# Shaping a nanobody against ribosomal RNA large subunit methyltransferase H

The target is ribosomal RNA large subunit methyltransferase H from an unclassified Candidatus Pelagibacter.

Target sequence: MKIEILCEGKIKRDHNINLCNEYCDRVRKLKRSGVTELKINKLSPNILNNIKKKNQTLYVLSENGKFIGTKDLLYIIKNSLMKCNKIIYFVIGNANGLNFDYKNYVNLSLGKLTFTHSLTRLIFCEQIYRCVTQLINHPYHKE

Starting nanobody, numbered sequentially along the chain: DVQLVESGGGLVQPGGSLRLSCAASESINKFNTNAWYRQGPGEQRELVAVIIGASAIDYADSVKGRFTISRDNAKNMVYLLMSNLRPEDTAVYYCNRDQGGPWGQGTQVTVSS

Structure prediction before any mutation:
């Protein structure tokens, strides 16, 4: 199963994207978890239209979404694997950047703090990697 | 193929209560989200309530404190308990799983004096 993070707006070339790429590489090295790839892309209308046409699952990450813990994220990943989902999508953004109704998607929050887009992306990459390590009982998740 | 069957709608007076039921052909604990949507006359479909992951629950602001979503894994059922109903709650109510798939026929709720 692939996991794709879709970012609203410009993806900056900074230390945070380099750290995100490190987590993506670590996930790729743990293919026995069932999660074969973690990928970061820019959100576009074409990508959204394809997700709708294929009836694929998309979650929105926003500060106003429902707060979820690592256990809830692990549940989503594990359950998607059991259902043989080929891909799941997570959008990072806010209503100002997208011309679609976020209210009709499930909105998730990583906490009550306001983070930069770049930092939110990094935190979420770490959480995905943490979930992947739990699926295979890798010692990382104990930290 | 997942089949979803909504039931429990009807005509009710303002301030009344209804319990909607959603039966699924597959185990509901296999779904990442279990949700109720509604669509009023001439309106777009809107998310009303959702169970996310293991136990996280969220509601639309318009129904907070009045509606309660729940599930029964043993009976493979998801419920929406609607209390203190208002005329603006008049809609066709749909259940949905994982934010995708086909939509059923729904169940009509009409709140009228």

All structures and binding outcomes here are computational predictions, not experimental measurements.

## Contacts along the CDR loops

We begin with G53S, D98E and G101L, and the design scores far below the starting nanobody, our first reference. In the reference, CDR3 residue D98 forms a salt bridge with target K83, while the two glycines only graze target Y75 and N55. Glutamate keeps the charge but reaches farther, and replacing glycines restricts the backbone. Either could matter, but the model cannot place this variant reliably.

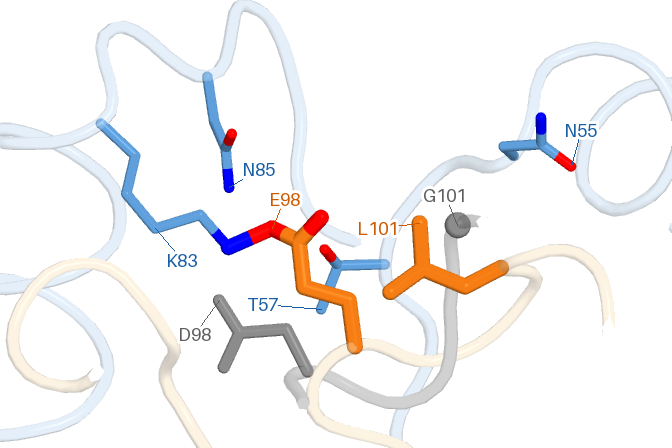
D98E and G101L near target N55, T57, K83 and N85, with old side chains in gray, new ones in orange and target residues in blue. Each close-up shows one of several predicted models, with close polar atoms joined by dashes; the description keeps to bonds found in a majority of the models.

Next, F31I, A54G, A56V and D58Q are together predicted to impair binding. F31, in CDR1, makes little contact, but in CDR2, A54 rests on target Y75, and A56 and D58 lie against target K66. Removing a negative charge beside a lysine may be costly, though the new pose is too uncertain to tell.

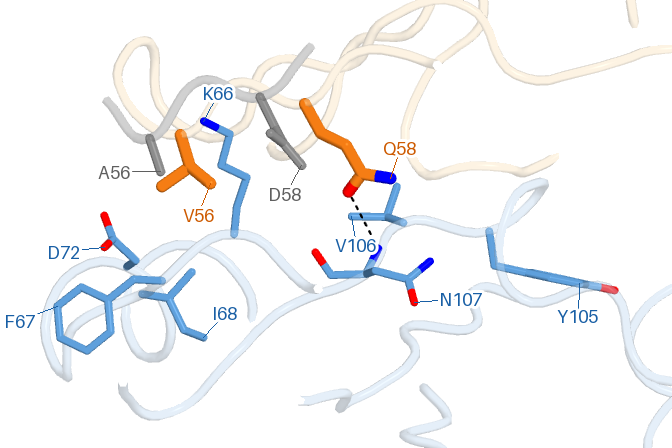
D58Q and A56V with target K66, F67, I68, D72 and V106.

With I52L, A54S and Q99Y, predicted affinity decreases sharply. The reference's I52 packs against target K66, V106 and L108, A54 meets target Y75, and Q99 hydrogen-bonds to the backbone of target L58 and V106. A rigid tyrosine probably cannot reproduce those amide bonds, but no dependable pose emerges.

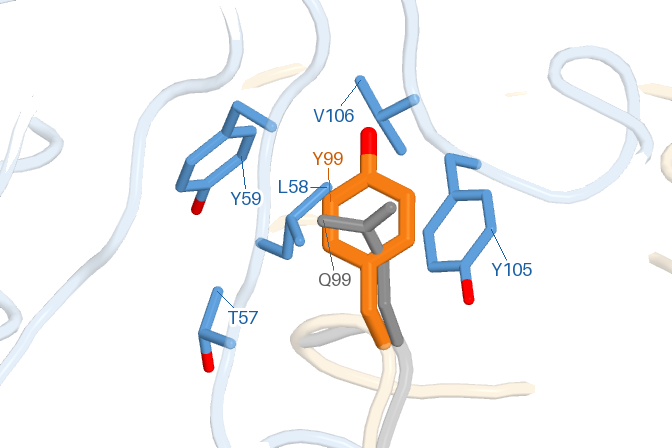
Q99Y, laid onto the earlier design's pose, near target L58, Y59, Y105 and V106.

F31Y, Q99V and G100T make a poorer predicted binder. F31 and G100 contribute only glancing contacts, so the clearest suspect is valine, whose side chain cannot form Q99's hydrogen bonds. With the binding mode unresolved, that remains an inference.

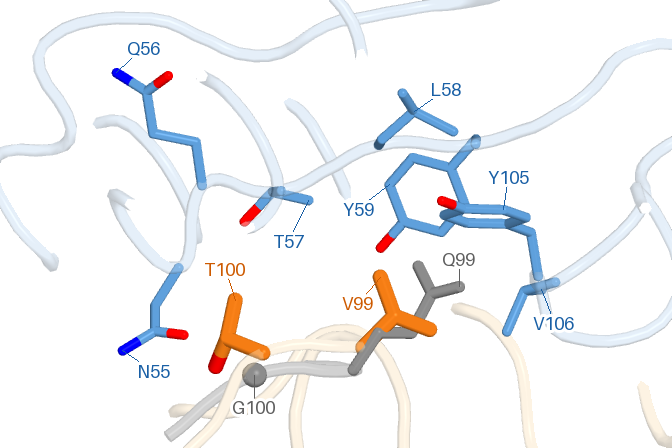
Q99V and G100T near target N55, T57, L58 and V106.

For S55N with G100A, the predicted effect is positive. Binder position 55 has no lasting contact before or after. A100 brushes target N55, as glycine did, and now target T57 too. Alanine might steady CDR3, but these contacts hardly explain the gain. Both changes enter the reference.

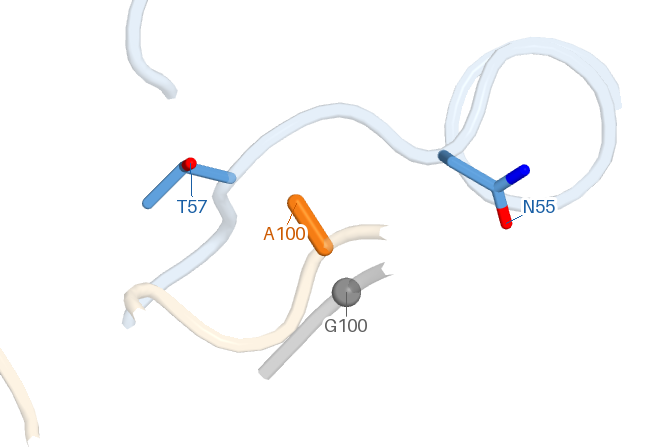
G100A beside target N55 and T57.

## The target helix around I76 and the nearby strands

The design carrying N32F and D58H scores below the reference. Binder N32 hydrogen-bonds to target S80 and the backbone of target I76. Phenylalanine trades those bonds for packing against target Y59, D72, Y75, I76 and L108. Meanwhile, H58 loses touch with target K66, and binder I52 with target L108. The added packing apparently does not repay the losses.

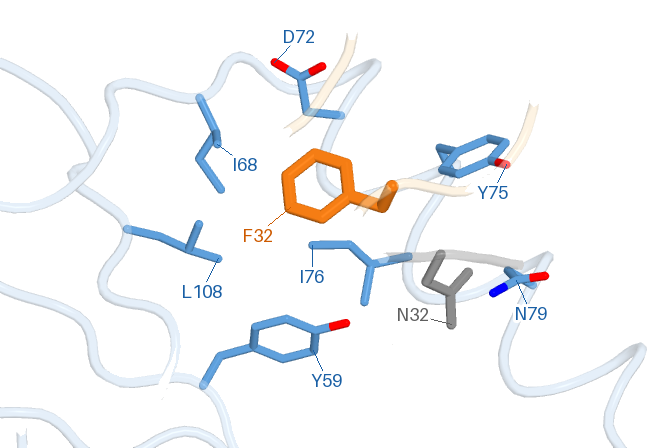
N32F among target Y59, D72, Y75, I76 and L108.

T33I and V50E are predicted to impair binding severely. In the reference, T33 hydrogen-bonds to target Y59 and V50 sits against target V106. Isoleucine has no hydroxyl, and glutamate would press a charge against a nonpolar side chain. Both are plausible costs, although the variant finds no convincing pose.

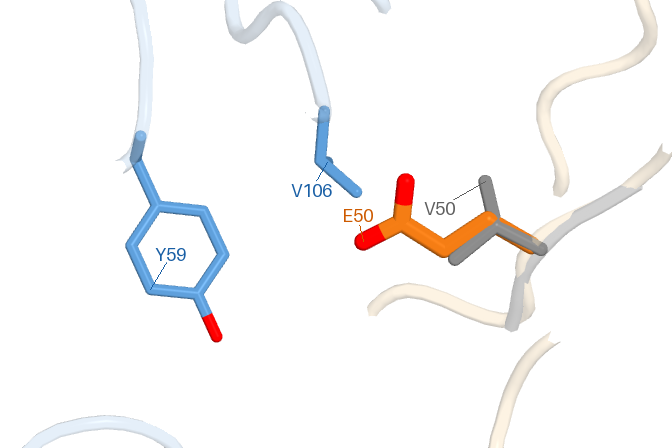
V50E, laid onto the earlier design's pose, beside target Y59 and V106.

Now consider A56W, I57V and R97N, with which predicted affinity increases. Where A56 packed only against target K66, tryptophan also spreads over target I68, D72, V106 and L108 and hydrogen-bonds to the backbone of target F67. An indole suits such a patch, offering both a broad nonpolar face and an NH donor.

V57 preserves the backbone bond to target K66, and N97 meets target K83, whereas R97 had no steady partner. Binder I52 shifts from target K66, V106 and L108 to target D72, Y75 and I76. Tryptophan is the likeliest contributor, but it is not tested alone, and all three changes carry forward.

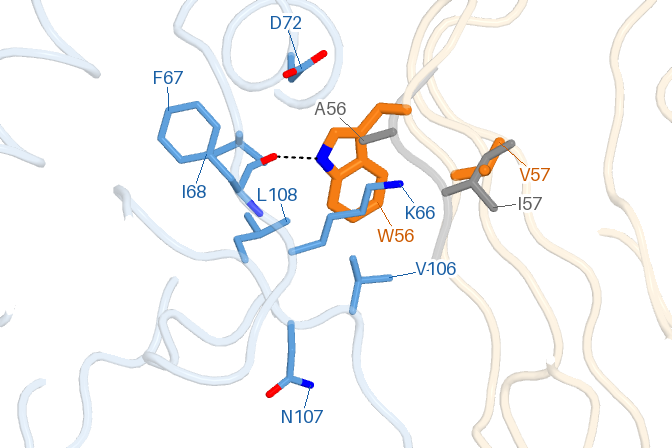
A56W and I57V with target K66, F67, I68, D72, V106 and L108.

## CDR2 by target K66, CDR3 by target K83

D58E with A100G gives a much poorer predicted binder. D58 lies against target K66, while A100 lightly touches target N55, T57 and K83. Glutamate may be too long despite its matching charge, or glycine may loosen CDR3. We have no trustworthy pose to decide from.

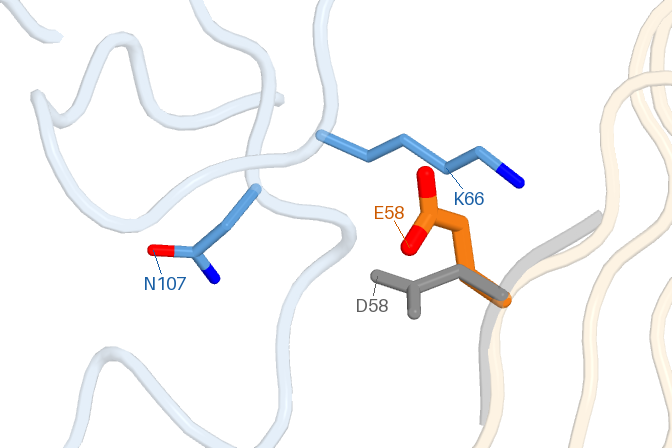
D58E, laid onto the earlier design's pose, near target K66 and N107.

The predicted effect of V50L and D98L is strongly negative. By now, D98 hydrogen-bonds to target T57 and N85 as well as pairing with target K83. A leucine side chain can do neither, and L50 may crowd target V106, where valine fitted. The model leaves this variant's placement in doubt.

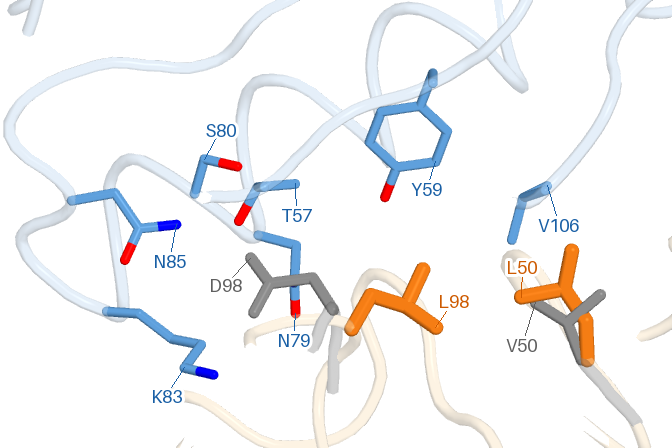
D98L and V50L, laid onto the earlier design's pose, with target T57, K83, N85 and V106.

Combining W56I, V57I, D58Q and Q99M yields a design that scores far below the reference. It gives up the indole and the charge beside target K66, along with the amide of Q99, which here bonds to the backbone of target N104. I57 could in principle keep its backbone bond to target K66. Without a credible pose, we cannot divide the loss among them.

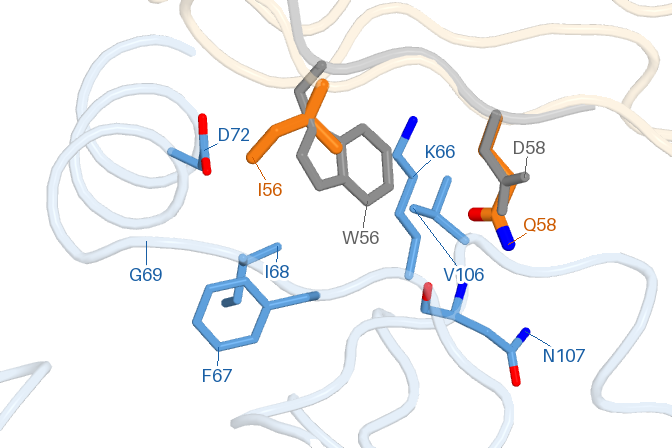
W56I and D58Q, laid onto the earlier design's pose, near target K66, F67, I68 and D72.

Under T33D, I52V, A100L and G101A, predicted affinity decreases steeply. The reference packs T33 against target N79 and I52 against target D72, Y75 and I76, while A100 and G101 sit at the margin. Valine may fall short of the helix, aspartate may bury a charge, and the CDR3 residues may be too bulky. The predicted complex is too uncertain to confirm any of this.

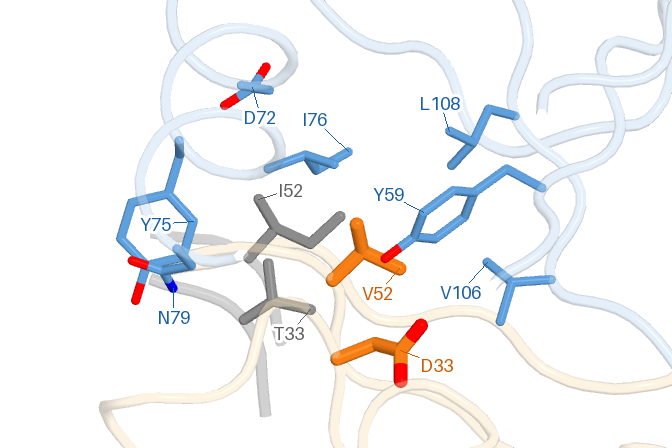
I52V and T33D with target D72, Y75, I76 and N79.

## The helix face around target N79

K30E, F31Y, A54E and A100S are predicted to improve binding. Y31 lies across target Y75, K78, N79 and M82, where F31 had no stable contact, and the small hydroxyl of S100 bonds to target K83. Binder N32, N97 and the backbone of T33 all gain hydrogen bonds to target N79, although I52 lets go of target D72 and Y75.

E30 merely grazes target Y75, as K30 did target M82, and position 54 stays free of steady contact. The glutamates might suit this lysine-rich target through overall charge. Since F31Y also appeared in an earlier losing design, we cannot simply credit tyrosine. All four changes join the reference.

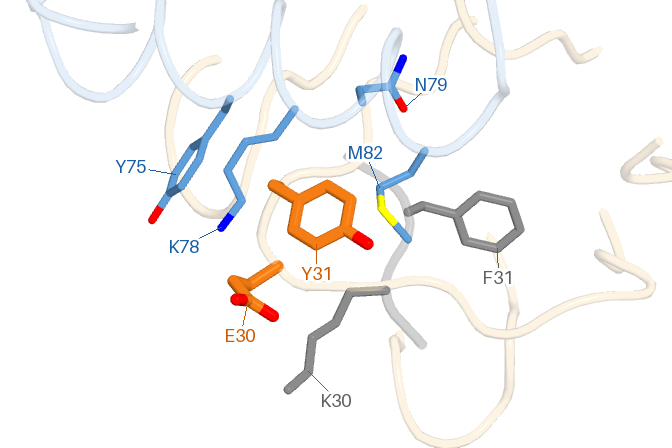
F31Y and K30E with target Y75, K78, N79 and M82, the old binder laid onto the new pose.

E30Y, I52L, G53T and N97H give a poorer predicted binder. L52 and T53 both pick up packing against target Y75, and Y30 remains peripheral. However, H97 loses asparagine's contacts with target N79 and K83, and binder Y31 lifts away from target Y75, K78 and N79. New bonds elsewhere, to target S80 and N104, seem not to compensate.

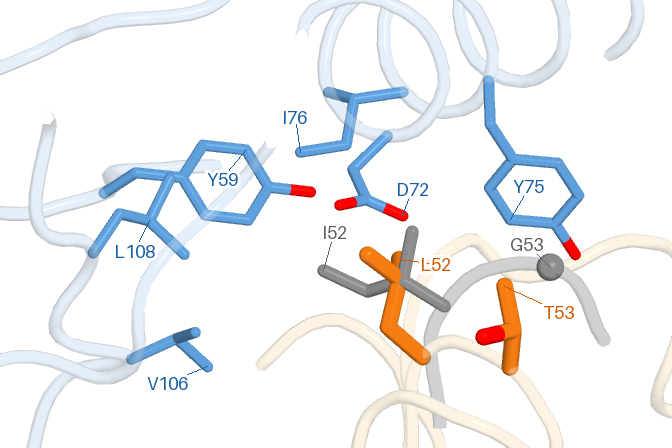
I52L and G53T near target D72, Y75 and I76.

The pair Y31K and S100R scores far below the reference. Lysine only skims the surface that the aromatic ring covered. R100 bonds to target N85 in place of K83, binder N97 loses its bond to target N79, and Q99 moves from target Y105 toward L58 and V106. Adding positive charges near target K78 and K83 probably compounds the lost packing.

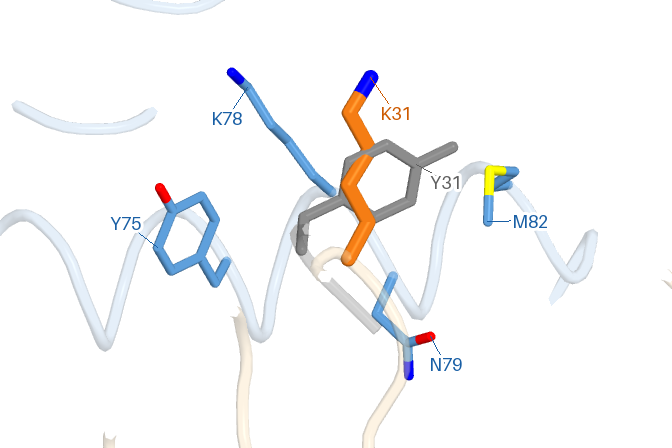
Y31K beside target Y75, K78, N79 and M82.

With Y31F, E54P and W56S, the predicted effect is strongly negative. F31 keeps tyrosine's packing partners, and P54 gains contact with target Y75. Serine, though, barely reaches target K66 and D72, abandoning the rest of the tryptophan's patch. Binder N32 and T33 also lose their bonds to target N79, with T33 turning to target Y59. Losing the indole is the likeliest cause, though proline may also distort CDR2.

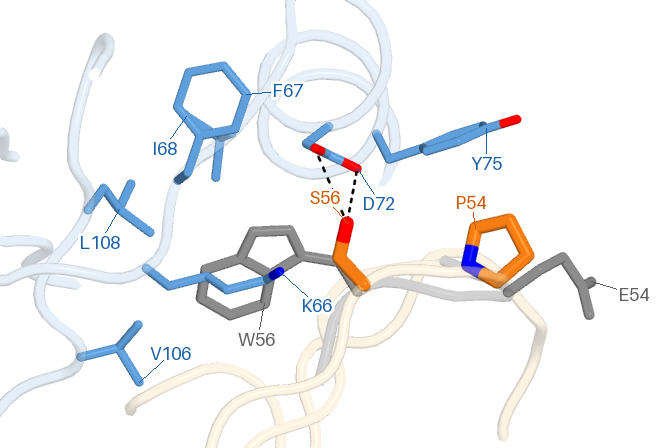
W56S and E54P with target K66, F67, I68, D72, Y75, V106 and L108.

## What this target wants

The best design overall carries K30E, F31Y, A54E, S55N, A56W, I57V, R97N and G100S. It scores far above the start, and its modelled interface is confident.

Final sequence: DVQLVESGGGLVQPGGSLRLSCAASESINEYNTNAWYRQGPGEQRELVAVIIGENWVDYADSVKGRFTISRDNAKNMVYLLMSNLRPEDTAVYYCNNDQSGPWGQGTQVTVSS

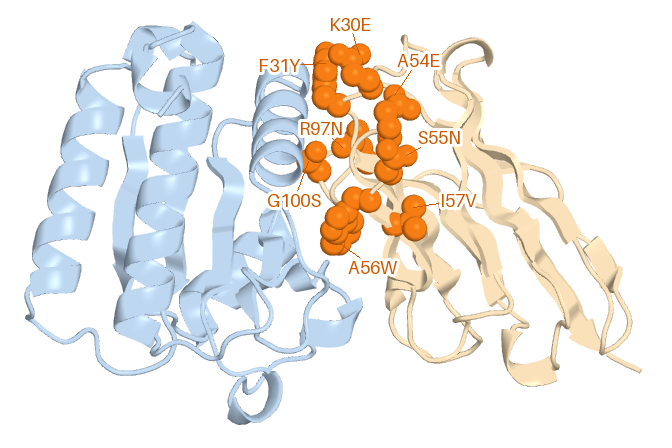
The whole final complex, with the target pale blue, the binder pale orange and side chains that differ from the start as orange spheres.

The predictions favor aromatic side chains on two patches: tryptophan at binder position 56, covering target K66, I68, D72, V106 and L108, and a ring at 31, lying along target Y75, K78, N79 and M82. They also favor keeping nonpolar V50 and I52 against target V106 and I76, and D58 beside target K66. Binder V57 and framework R45 bond through their backbones to target K66 and N104, with framework L47 packing against target N104 and V106.

Around target N79 and K83, compact polar groups fare best. Binder N32, the T33 backbone, N97 and D98 converge on target N79, with D98 also bonding to target T57, S80 and N85. Binder Q99 engages the backbone of target N104, and a small residue at 100, here serine, meets target K83.

Because changes always come in groups, these single-position preferences are inferred. With that caution, the predictions argue against shrinking W56, replacing D58, D98 or Q99, trading hydrogen-bonding residues for hydrophobic bulk, and adding positive charge beside the target's lysines.